Substitutions in an antibody Fv directed at a bacterial DUF4440 domain-containing protein

The site on this bacterial DUF4440 domain-containing protein posed a mixed chemical problem. Along one helix, glutamates lay among aliphatic side chains, and beside the helix ran a strand with backbone groups open to hydrogen bonding. A binder had to cover the nonpolar surface without stripping water from polar groups and leaving them unpartnered. All structures and binding outcomes described here were predicted computationally, and none was measured.

Target sequence: MENNKEVQILEAEELLCKAMLESDTISLDKLLSSNLIFTNHLGQILGKKDDLEAHKSGLLRISHISVEDQQIKLQQDTAVIFAKVTINGNYDGNPANGTFRFTRVWQNTEGNHWEVIAAHSSLMTV

Starting Fv: VH: QVQLVQSGAEVKKPGASVKVSCKAFGYVSTNQYMHWVRQAPGQGLEWVGWIYLYNGDTNYAQKFQGRVTMTRDTSISTAYMELSRLRSDDTAVYYCARSYYASSPFMIWGQGTMVTVSS VL: DIQMTQSPSSVSASVGDRVTIACRASESIGDELNWYQQRPGKAPQLLIYAADNLKSGVPSRFSGSGSGTDFTLTINSLQPEDFATYYCQQTYEPPLTFGGGTKLEIK

A model of the two together, with the target as the first chain:
Amino acid sequence: MENNKEVQILEAEELLCKAMLESDTISLDKLLSSNLIFTNHLGQILGKKDDLEAHKSGLLRISHISVEDQQIKLQQDTAVIFAKVTINGNYDGNPANGTFRFTRVWQNTEGNHWEVIAAHSSLMTV
Amino acid sequence: QVQLVQSGAEVKKPGASVKVSCKAFGYVSTNQYMHWVRQAPGQGLEWVGWIYLYNGDTNYAQKFQGRVTMTRDTSISTAYMELSRLRSDDTAVYYCARSYYASSPFMIWGQGTMVTVSS
Amino acid sequence: DIQMTQSPSSVSASVGDRVTIACRASESIGDELNWYQQRPGKAPQLLIYAADNLKSGVPSRFSGSGSGTDFTLTINSLQPEDFATYYCQQTYEPPLTFGGGTKLEIK
């Protein structure tokens, strides 16, 4: 029962990563809530439009995502994901690699569709 | 592109061993299980076993116990299946596939590796 | 070991038809039944998990039903790309056994 929702949210996480790796703004548009609030590792607050534009413009390109220590806290129709994420990529022509501690909040909407409503990342030095 | 890419086709004689690799590209997670499934020519799918990518724990179908060894190298995002003491009826395509839990759906599959065992 | 029995072993149908494929487990597996599609020369791909959950990106013309021992895959409004072999699989307990497959041929 709950195992089924966990599979759904794990698939949603992987689809999000796939969309980022491919700069697939159509899939990103479906996975990100219009009310998304993302606080990045620099303390900047970003929304869905900021993420889509970074991919669409070619400013951000991600080549690799590695996920470790992933945990799920499931409460009814809200899921909170915690993970250690290593990202390799390019931002504005420069290497943009890092390891981050992510917290991401998903909300299940009508029809068992999951959207990201909040996220926070912190840079890891080790 | 997220994908599992397997090593190339192998031709072996009876009694030999074969080691097939399965490398994850783009998206990599150690909190997942890698399964191996084989398919003899014109036949259905047969589960061989799994390896838990985090710690290397394994579970093999009884039929393969003692002949199969599954390993992984997390530093290069690669899982391996080695099958020893090959027989002609081991001729099959060998697939790797990932799942989130040990007994859960196989979400993504590799392209398959043909292993031919003939005298 | 839990045996999975599929029927029919093959079926011929026309584009636009509704096709139903059955899968029976030798003992109750709850809802832990998955469906895969395998096109000729390709790896299997997941269609449905936990009896009735569509994997993301799978067309809505595919649906699954059942629980316990009897399960069904339905394809509404059959398309040319649906020509393939379909496998059920139980993930209730190891060994994670598959059905014998159902080959769908388009007339």

Numbering is sequential along each chain. Antibody residues carry H: or L: for the heavy or light chain, and residues without a prefix belong to the target. In the starting model, CDR-H1 lay along the strand, while CDR-H3 and the region around CDR-L2 faced the helix. Each mutant was made from and compared with the baseline, the best design up to that point.

1. The paired substitutions H:Y27A and L:S56T severely compromised predicted affinity for the target. In CDR-H1, H:Tyr27 had rested against Glu14, Cys17 and Val67, spanning helix and strand, while the backbone of L:Ser56 in CDR-L2 had hydrogen-bonded to Glu11. The mutant could not be placed reliably on the target. Loss of the large ring seemed the likelier cause, although the two substitutions were not separated.

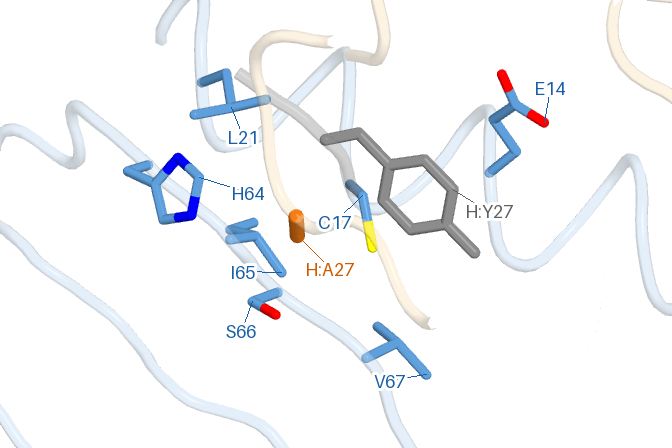
H:Y27A overlaid on the baseline pose near Glu14, Cys17 and Val67, with the old side chain gray, the new one orange and target residues blue. Throughout, dashed lines are the polar contacts of just the one model drawn; some don't hold up in repeat predictions, and the text doesn't count them.

2. After L:Y49E, the interface was predicted to be far less stable. The framework residue L:Tyr49 had covered Val7 on the helix, and with glutamate there no convincing complex emerged. A carboxylate is a poor partner for valine, and this one would probably also have sat uncomfortably near Glu11.

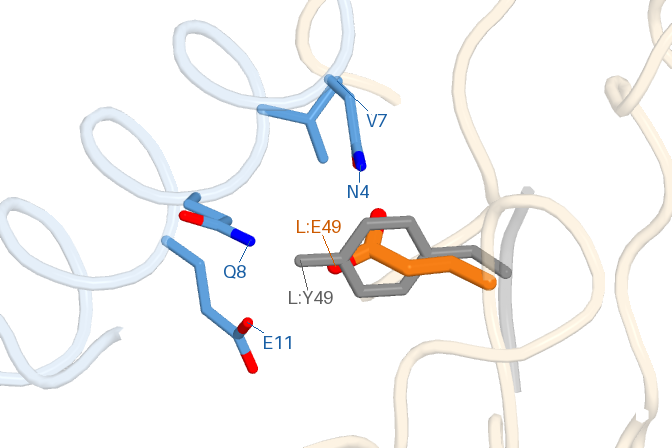
L:Y49E overlaid on the baseline pose, with Asn4, Val7, Gln8 and Glu11.

3. The mutant carrying H:G26Q and L:N53T showed far better predicted binding and became the baseline. In CDR-H1, H:Gln26 kept the glycine's main-chain hydrogen bond with Ile65, lost the one to His64, and laid its side chain against Leu21. In CDR-L2, L:Asn53 had hydrogen-bonded to Asn4 and Gln8, whereas threonine kept only the Asn4 bond and also packed against that residue. Added packing at either position could have explained the gain.

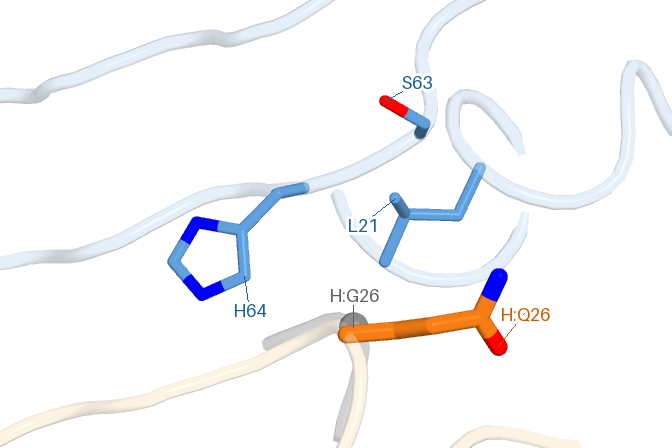
H:G26Q with Leu21, Ser63 and His64 of the target.

4. Next to the baseline, the L:D31V mutant was predicted to bind far worse. L:Asp31 in CDR-L1 had only grazed Met1, yet the valine mutant gave no dependable binding geometry. So slight a contact did not explain so large a loss.

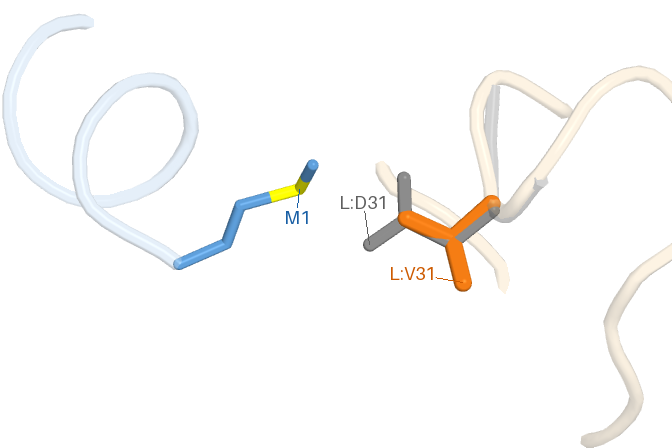
L:D31V overlaid on the baseline pose beside Met1.

5. The H:Y100F substitution sharply reduced predicted affinity. H:Tyr100 in CDR-H3 had packed against Leu10 and Glu11 while hydrogen-bonding to Glu14 and the backbone of Leu10. With phenylalanine, the position of the Fv became uncertain. Since only the hydroxyl had been removed, this stretch of helix appeared to need a polar tip on the ring that covered it.

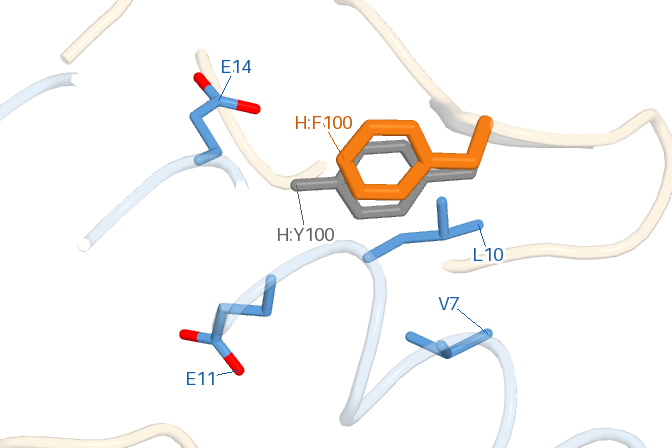
H:Y100F overlaid on the baseline pose among Val7, Leu10, Glu11 and Glu14.

6. The modelled interface after H:Y100N was much less stable. The tyrosine's packing and hydrogen bonds gave way to a complex too uncertain to interpret. Asparagine can form hydrogen bonds, but it was probably too short to reach Glu14 while also covering Leu10 and Glu11.

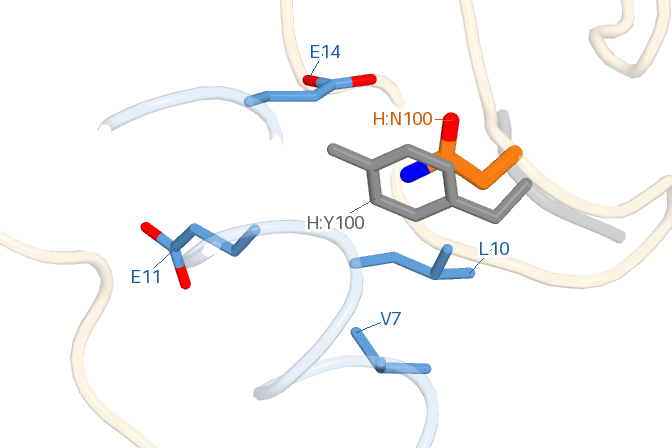
H:Y100N with the helix residues Val7, Leu10, Glu11 and Glu14.

7. The L:K55N mutant showed much poorer predicted binding. L:Lys55 in CDR-L2 had formed a salt bridge with Glu11, which the shorter, neutral asparagine scarcely reached. Because H:Tyr100 and H:Met107 also lay against Glu11, the substitution plausibly left a partly covered carboxylate without its countercharge.

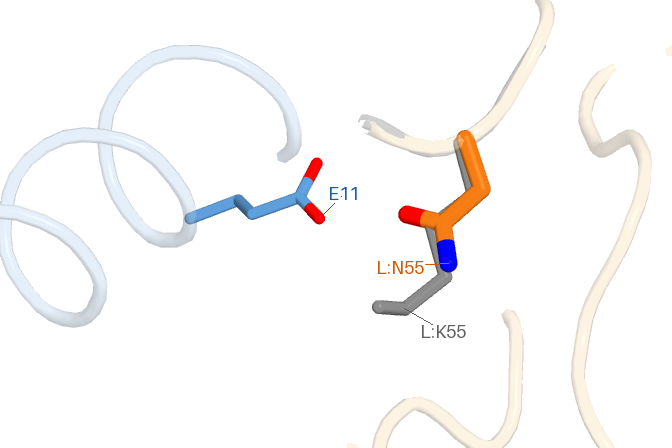
L:K55N beside Glu11 of the target.

8. Compared with the baseline, the L:T53V mutant was predicted to bind about equally well, and threonine was retained. Valine gave up the hydrogen bond and packing with Asn4 and leaned on Gln8 instead, while the backbone of H:Gln26 regained its bond to His64. The threonine hydroxyl therefore seemed dispensable, or at least replaceable by other small contacts.

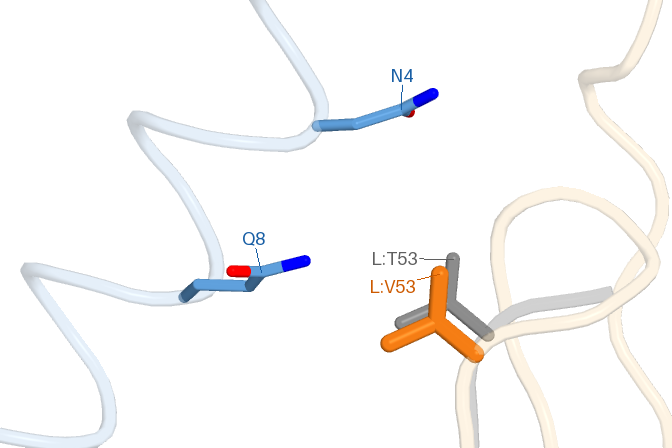
L:T53V with Asn4 and Gln8 of the target.

9. The L:Y49V substitution badly compromised computed affinity. Where tyrosine had lain against Val7, valine yielded no trustworthy arrangement of the complex. Nonpolar character alone was apparently insufficient, perhaps because a short, branched side chain could not reach from the framework to the helix.

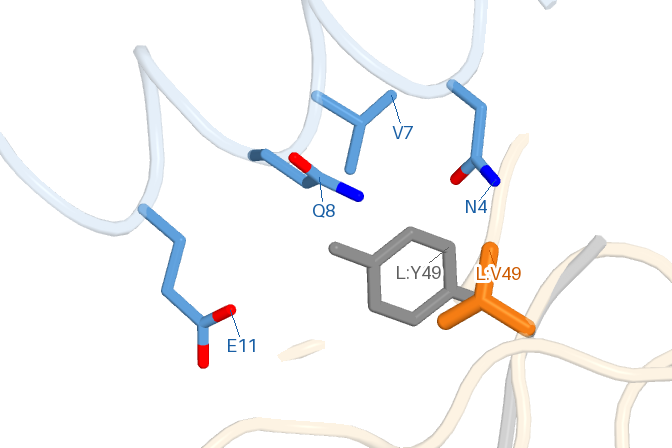
L:Y49V with Asn4, Val7, Gln8 and Glu11.

10. With H:Y27F and H:Y100H together, the interface was predicted to be far less stable. H:Tyr27 had contacted Glu14, Cys17, Ile65 and Val67, and H:Tyr100 had engaged Leu10, Glu11 and Glu14, but the mutant had no well-defined binding mode. Given the earlier results at H:Tyr100, the shorter histidine could have accounted for the loss, leaving the effect of H:Y27F unknown.

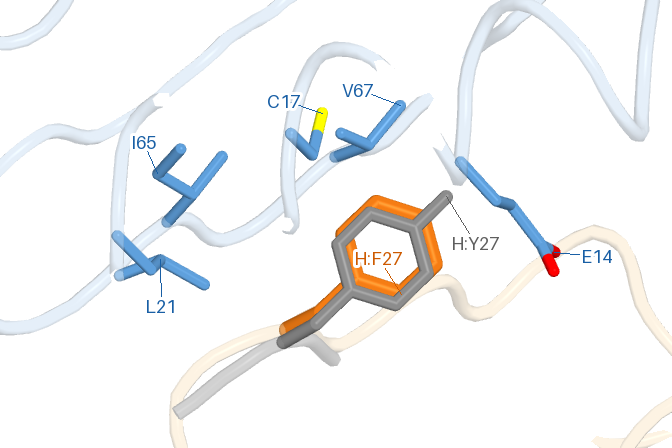
H:Y27F among Glu14, Cys17, Leu21, Ile65 and Val67.

11. The L:Y49F mutant showed essentially unchanged predicted binding and was not carried forward. Phenylalanine covered Val7 as tyrosine had. Elsewhere, H:Tyr101 lost its contact with Val7, and the H:Gln26 backbone picked up the bond to His64. Set beside glutamate and valine, this result suggested that the aromatic ring was what mattered here, in contrast to H:Tyr100, where the hydroxyl also counted.

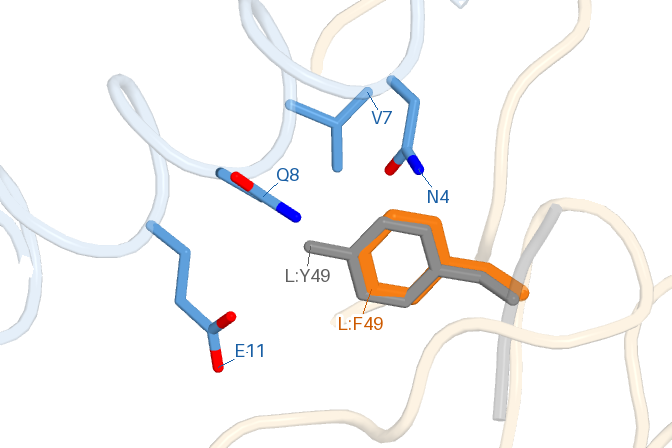
L:Y49F beside Asn4, Val7, Gln8 and Glu11.

12. Relative to the baseline, the mutant combining H:Q26G and H:S29N was expected to bind about as well, so the baseline stood. Glycine gave up the Leu21 contact, kept the main-chain bond with Ile65 and restored that to His64. Further along CDR-H1, H:Ser29 had only brushed Val67, whereas asparagine packed against it and hydrogen-bonded to Gln70. H:Tyr100 also gained contact with Val7. A loss at one position may have cancelled a gain at the other.

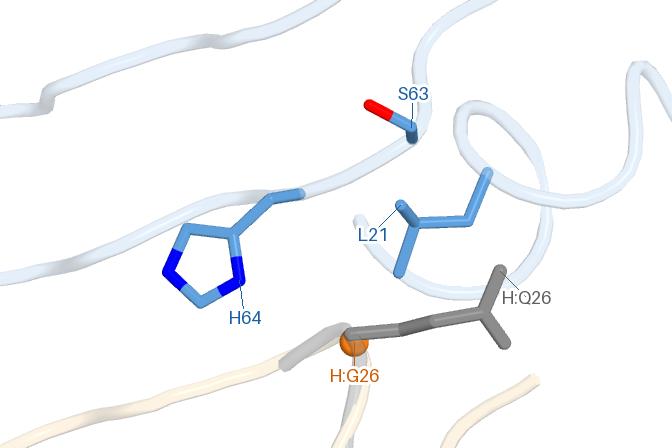
H:Q26G with Leu21, Ser63 and His64.

13. The H:Y27K substitution greatly weakened predicted affinity. The tyrosine had nestled among Glu14, Cys17, Ile65 and Val67, and the lysine mutant could not be positioned with any certainty. Although lysine might in principle have paired with Glu14, this largely nonpolar patch probably needed a broad ring more than a flexible, charged chain.

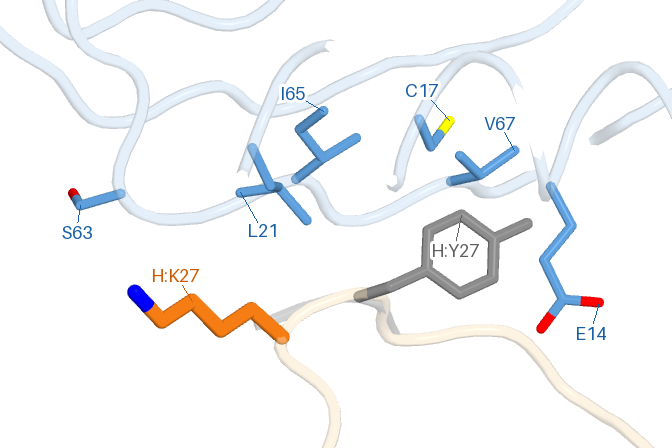
H:Y27K among Glu14, Cys17, Leu21, Ile65 and Val67.

14. After H:Y54K, the interface was predicted to be more stable, and this mutant became the baseline. Neither tyrosine nor lysine at this CDR-H2 position made a persistent contact with the target, and the only new interaction was the bond from the H:Gln26 backbone to His64. That bond had also appeared in neutral mutants, so the contacts did not explain the gain. Long-range attraction to an acidic target was one possibility.

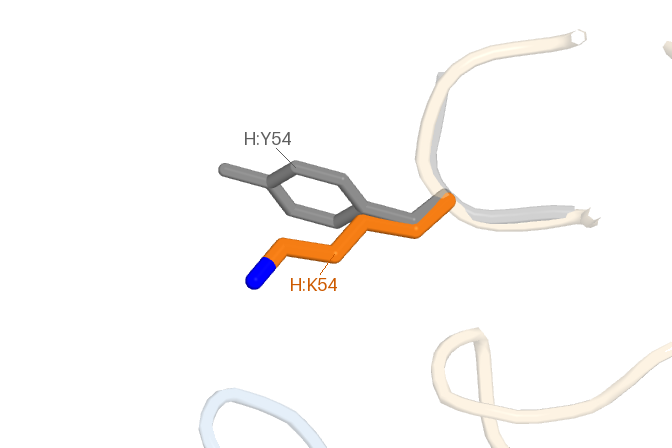
H:Y54K, with no target residue near enough to be drawn.

15. The H:S29N mutant showed better predicted binding and became the baseline in turn. Asparagine again replaced a glancing contact with packing against Val67 and a hydrogen bond to Gln70, and H:Asn31 now packed against Gln70 too. These additions apparently outweighed the loss of the bond from H:Tyr100 to the Leu10 backbone. The result also supported the idea that H:Q26G had offset a gain in mutant 12, although the backgrounds differed.

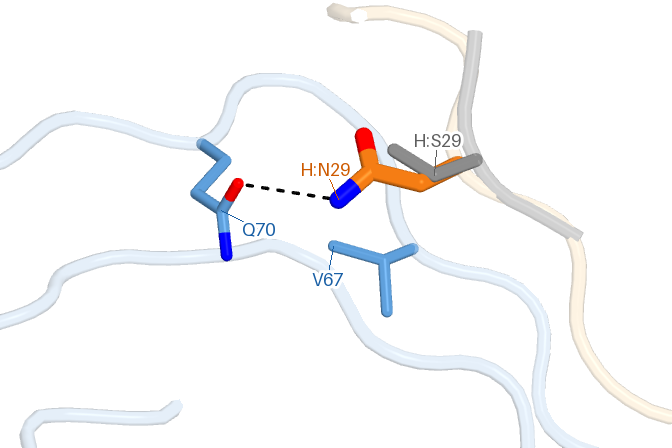
H:S29N with Val67 and Gln70 of the target.

16. Against that baseline, the H:R98F mutant was predicted to bind far worse. H:Arg98 in CDR-H3 had formed a salt bridge with Glu14, while phenylalanine merely rested against it. H:Tyr100 recovered its bond to the Leu10 backbone, but this did not make up the difference. As with Glu11, covering a carboxylate while removing its positive partner seemed costly.

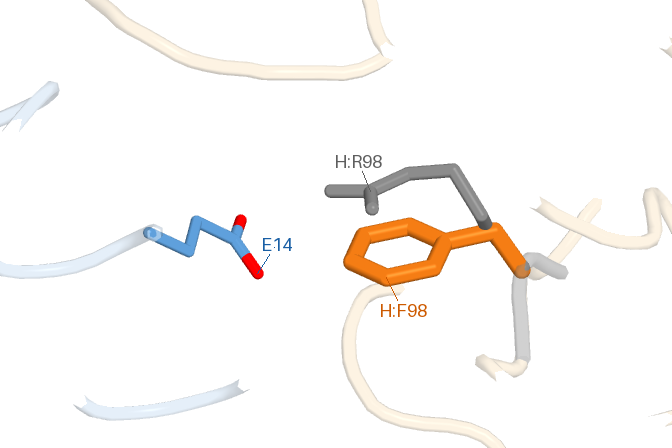
H:R98F beside Glu14 of the target.

17. Together, H:V28W and H:Y100R severely compromised predicted affinity. In CDR-H1, tryptophan preserved the valine's main-chain bonds with Ile65 and Val67, and nearby H:Thr30 gained contact with Glu68. Arginine still lay against Leu10 and Glu11 and replaced the hydrogen bond to Glu14 with a salt bridge, but it no longer touched Val7. H:Met107 also lost its packing with Glu11, L:Ala50 its packing with Asn4, and L:Thr53 its hydrogen bond to Asn4. The hold on the helix appeared to have loosened, though neither substitution could be blamed alone.

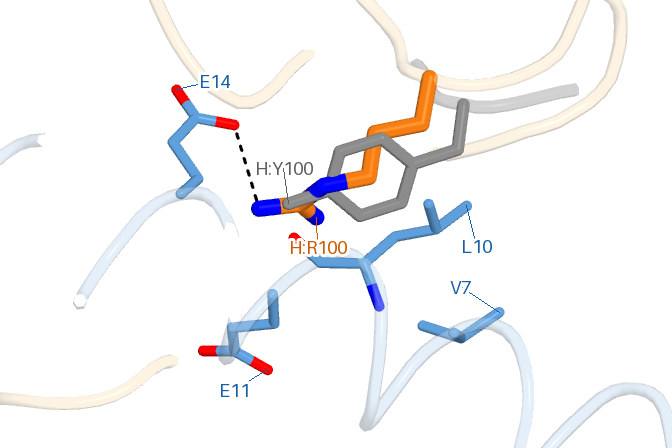
H:Y100R among Val7, Leu10, Glu11 and Glu14.

The best design overall was mutant 15, which carried H:G26Q, H:S29N, H:Y54K and L:N53T. Its interface was modelled with confidence, and its predicted binding was far better than that of the starting Fv.

Final Fv: VH: QVQLVQSGAEVKKPGASVKVSCKAFQYVNTNQYMHWVRQAPGQGLEWVGWIYLKNGDTNYAQKFQGRVTMTRDTSISTAYMELSRLRSDDTAVYYCARSYYASSPFMIWGQGTMVTVSS VL: DIQMTQSPSSVSASVGDRVTIACRASESIGDELNWYQQRPGKAPQLLIYAADTLKSGVPSRFSGSGSGTDFTLTINSLQPEDFATYYCQQTYEPPLTFGGGTKLEIK

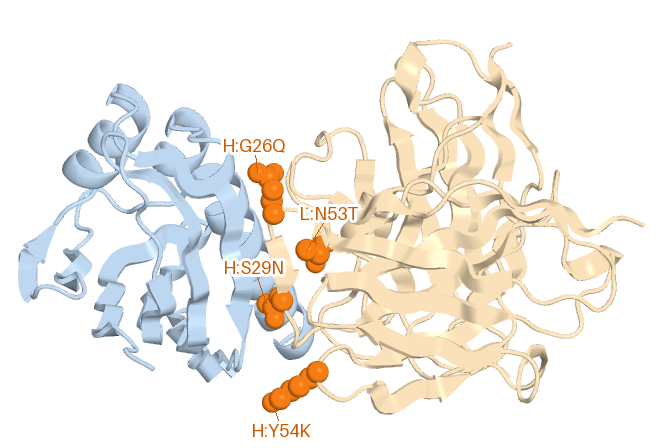
The whole final complex, with the target pale blue, the Fv pale orange and the side chains that differ from the start shown as orange spheres.

Along the helix, the predictions favored a positive partner for each of two glutamates, H:Arg98 for Glu14 and L:Lys55 for Glu11. Around those pairs they favored aromatic rings: H:Tyr27 between helix and strand, H:Tyr100 with its hydroxyl available to Glu14, and either L:Tyr49 or L:Phe49 over Val7.

Along the strand, the preferred models paired the CDR-H1 backbone with Ile65 and Val67 and used H:Asn29 to reach Gln70 in the adjoining loop. H:Gln26 against Leu21 probably helped, although it was never tested alone. L:Thr53 and L:Val53 served about equally, and H:Lys54 was preferred to tyrosine without any steady contact.

The predictions argued against removing either salt bridge, exchanging those rings for small or charged side chains, or deleting the hydroxyl of H:Tyr100. They also favored keeping L:Asp31 over valine, even though it hardly met the target.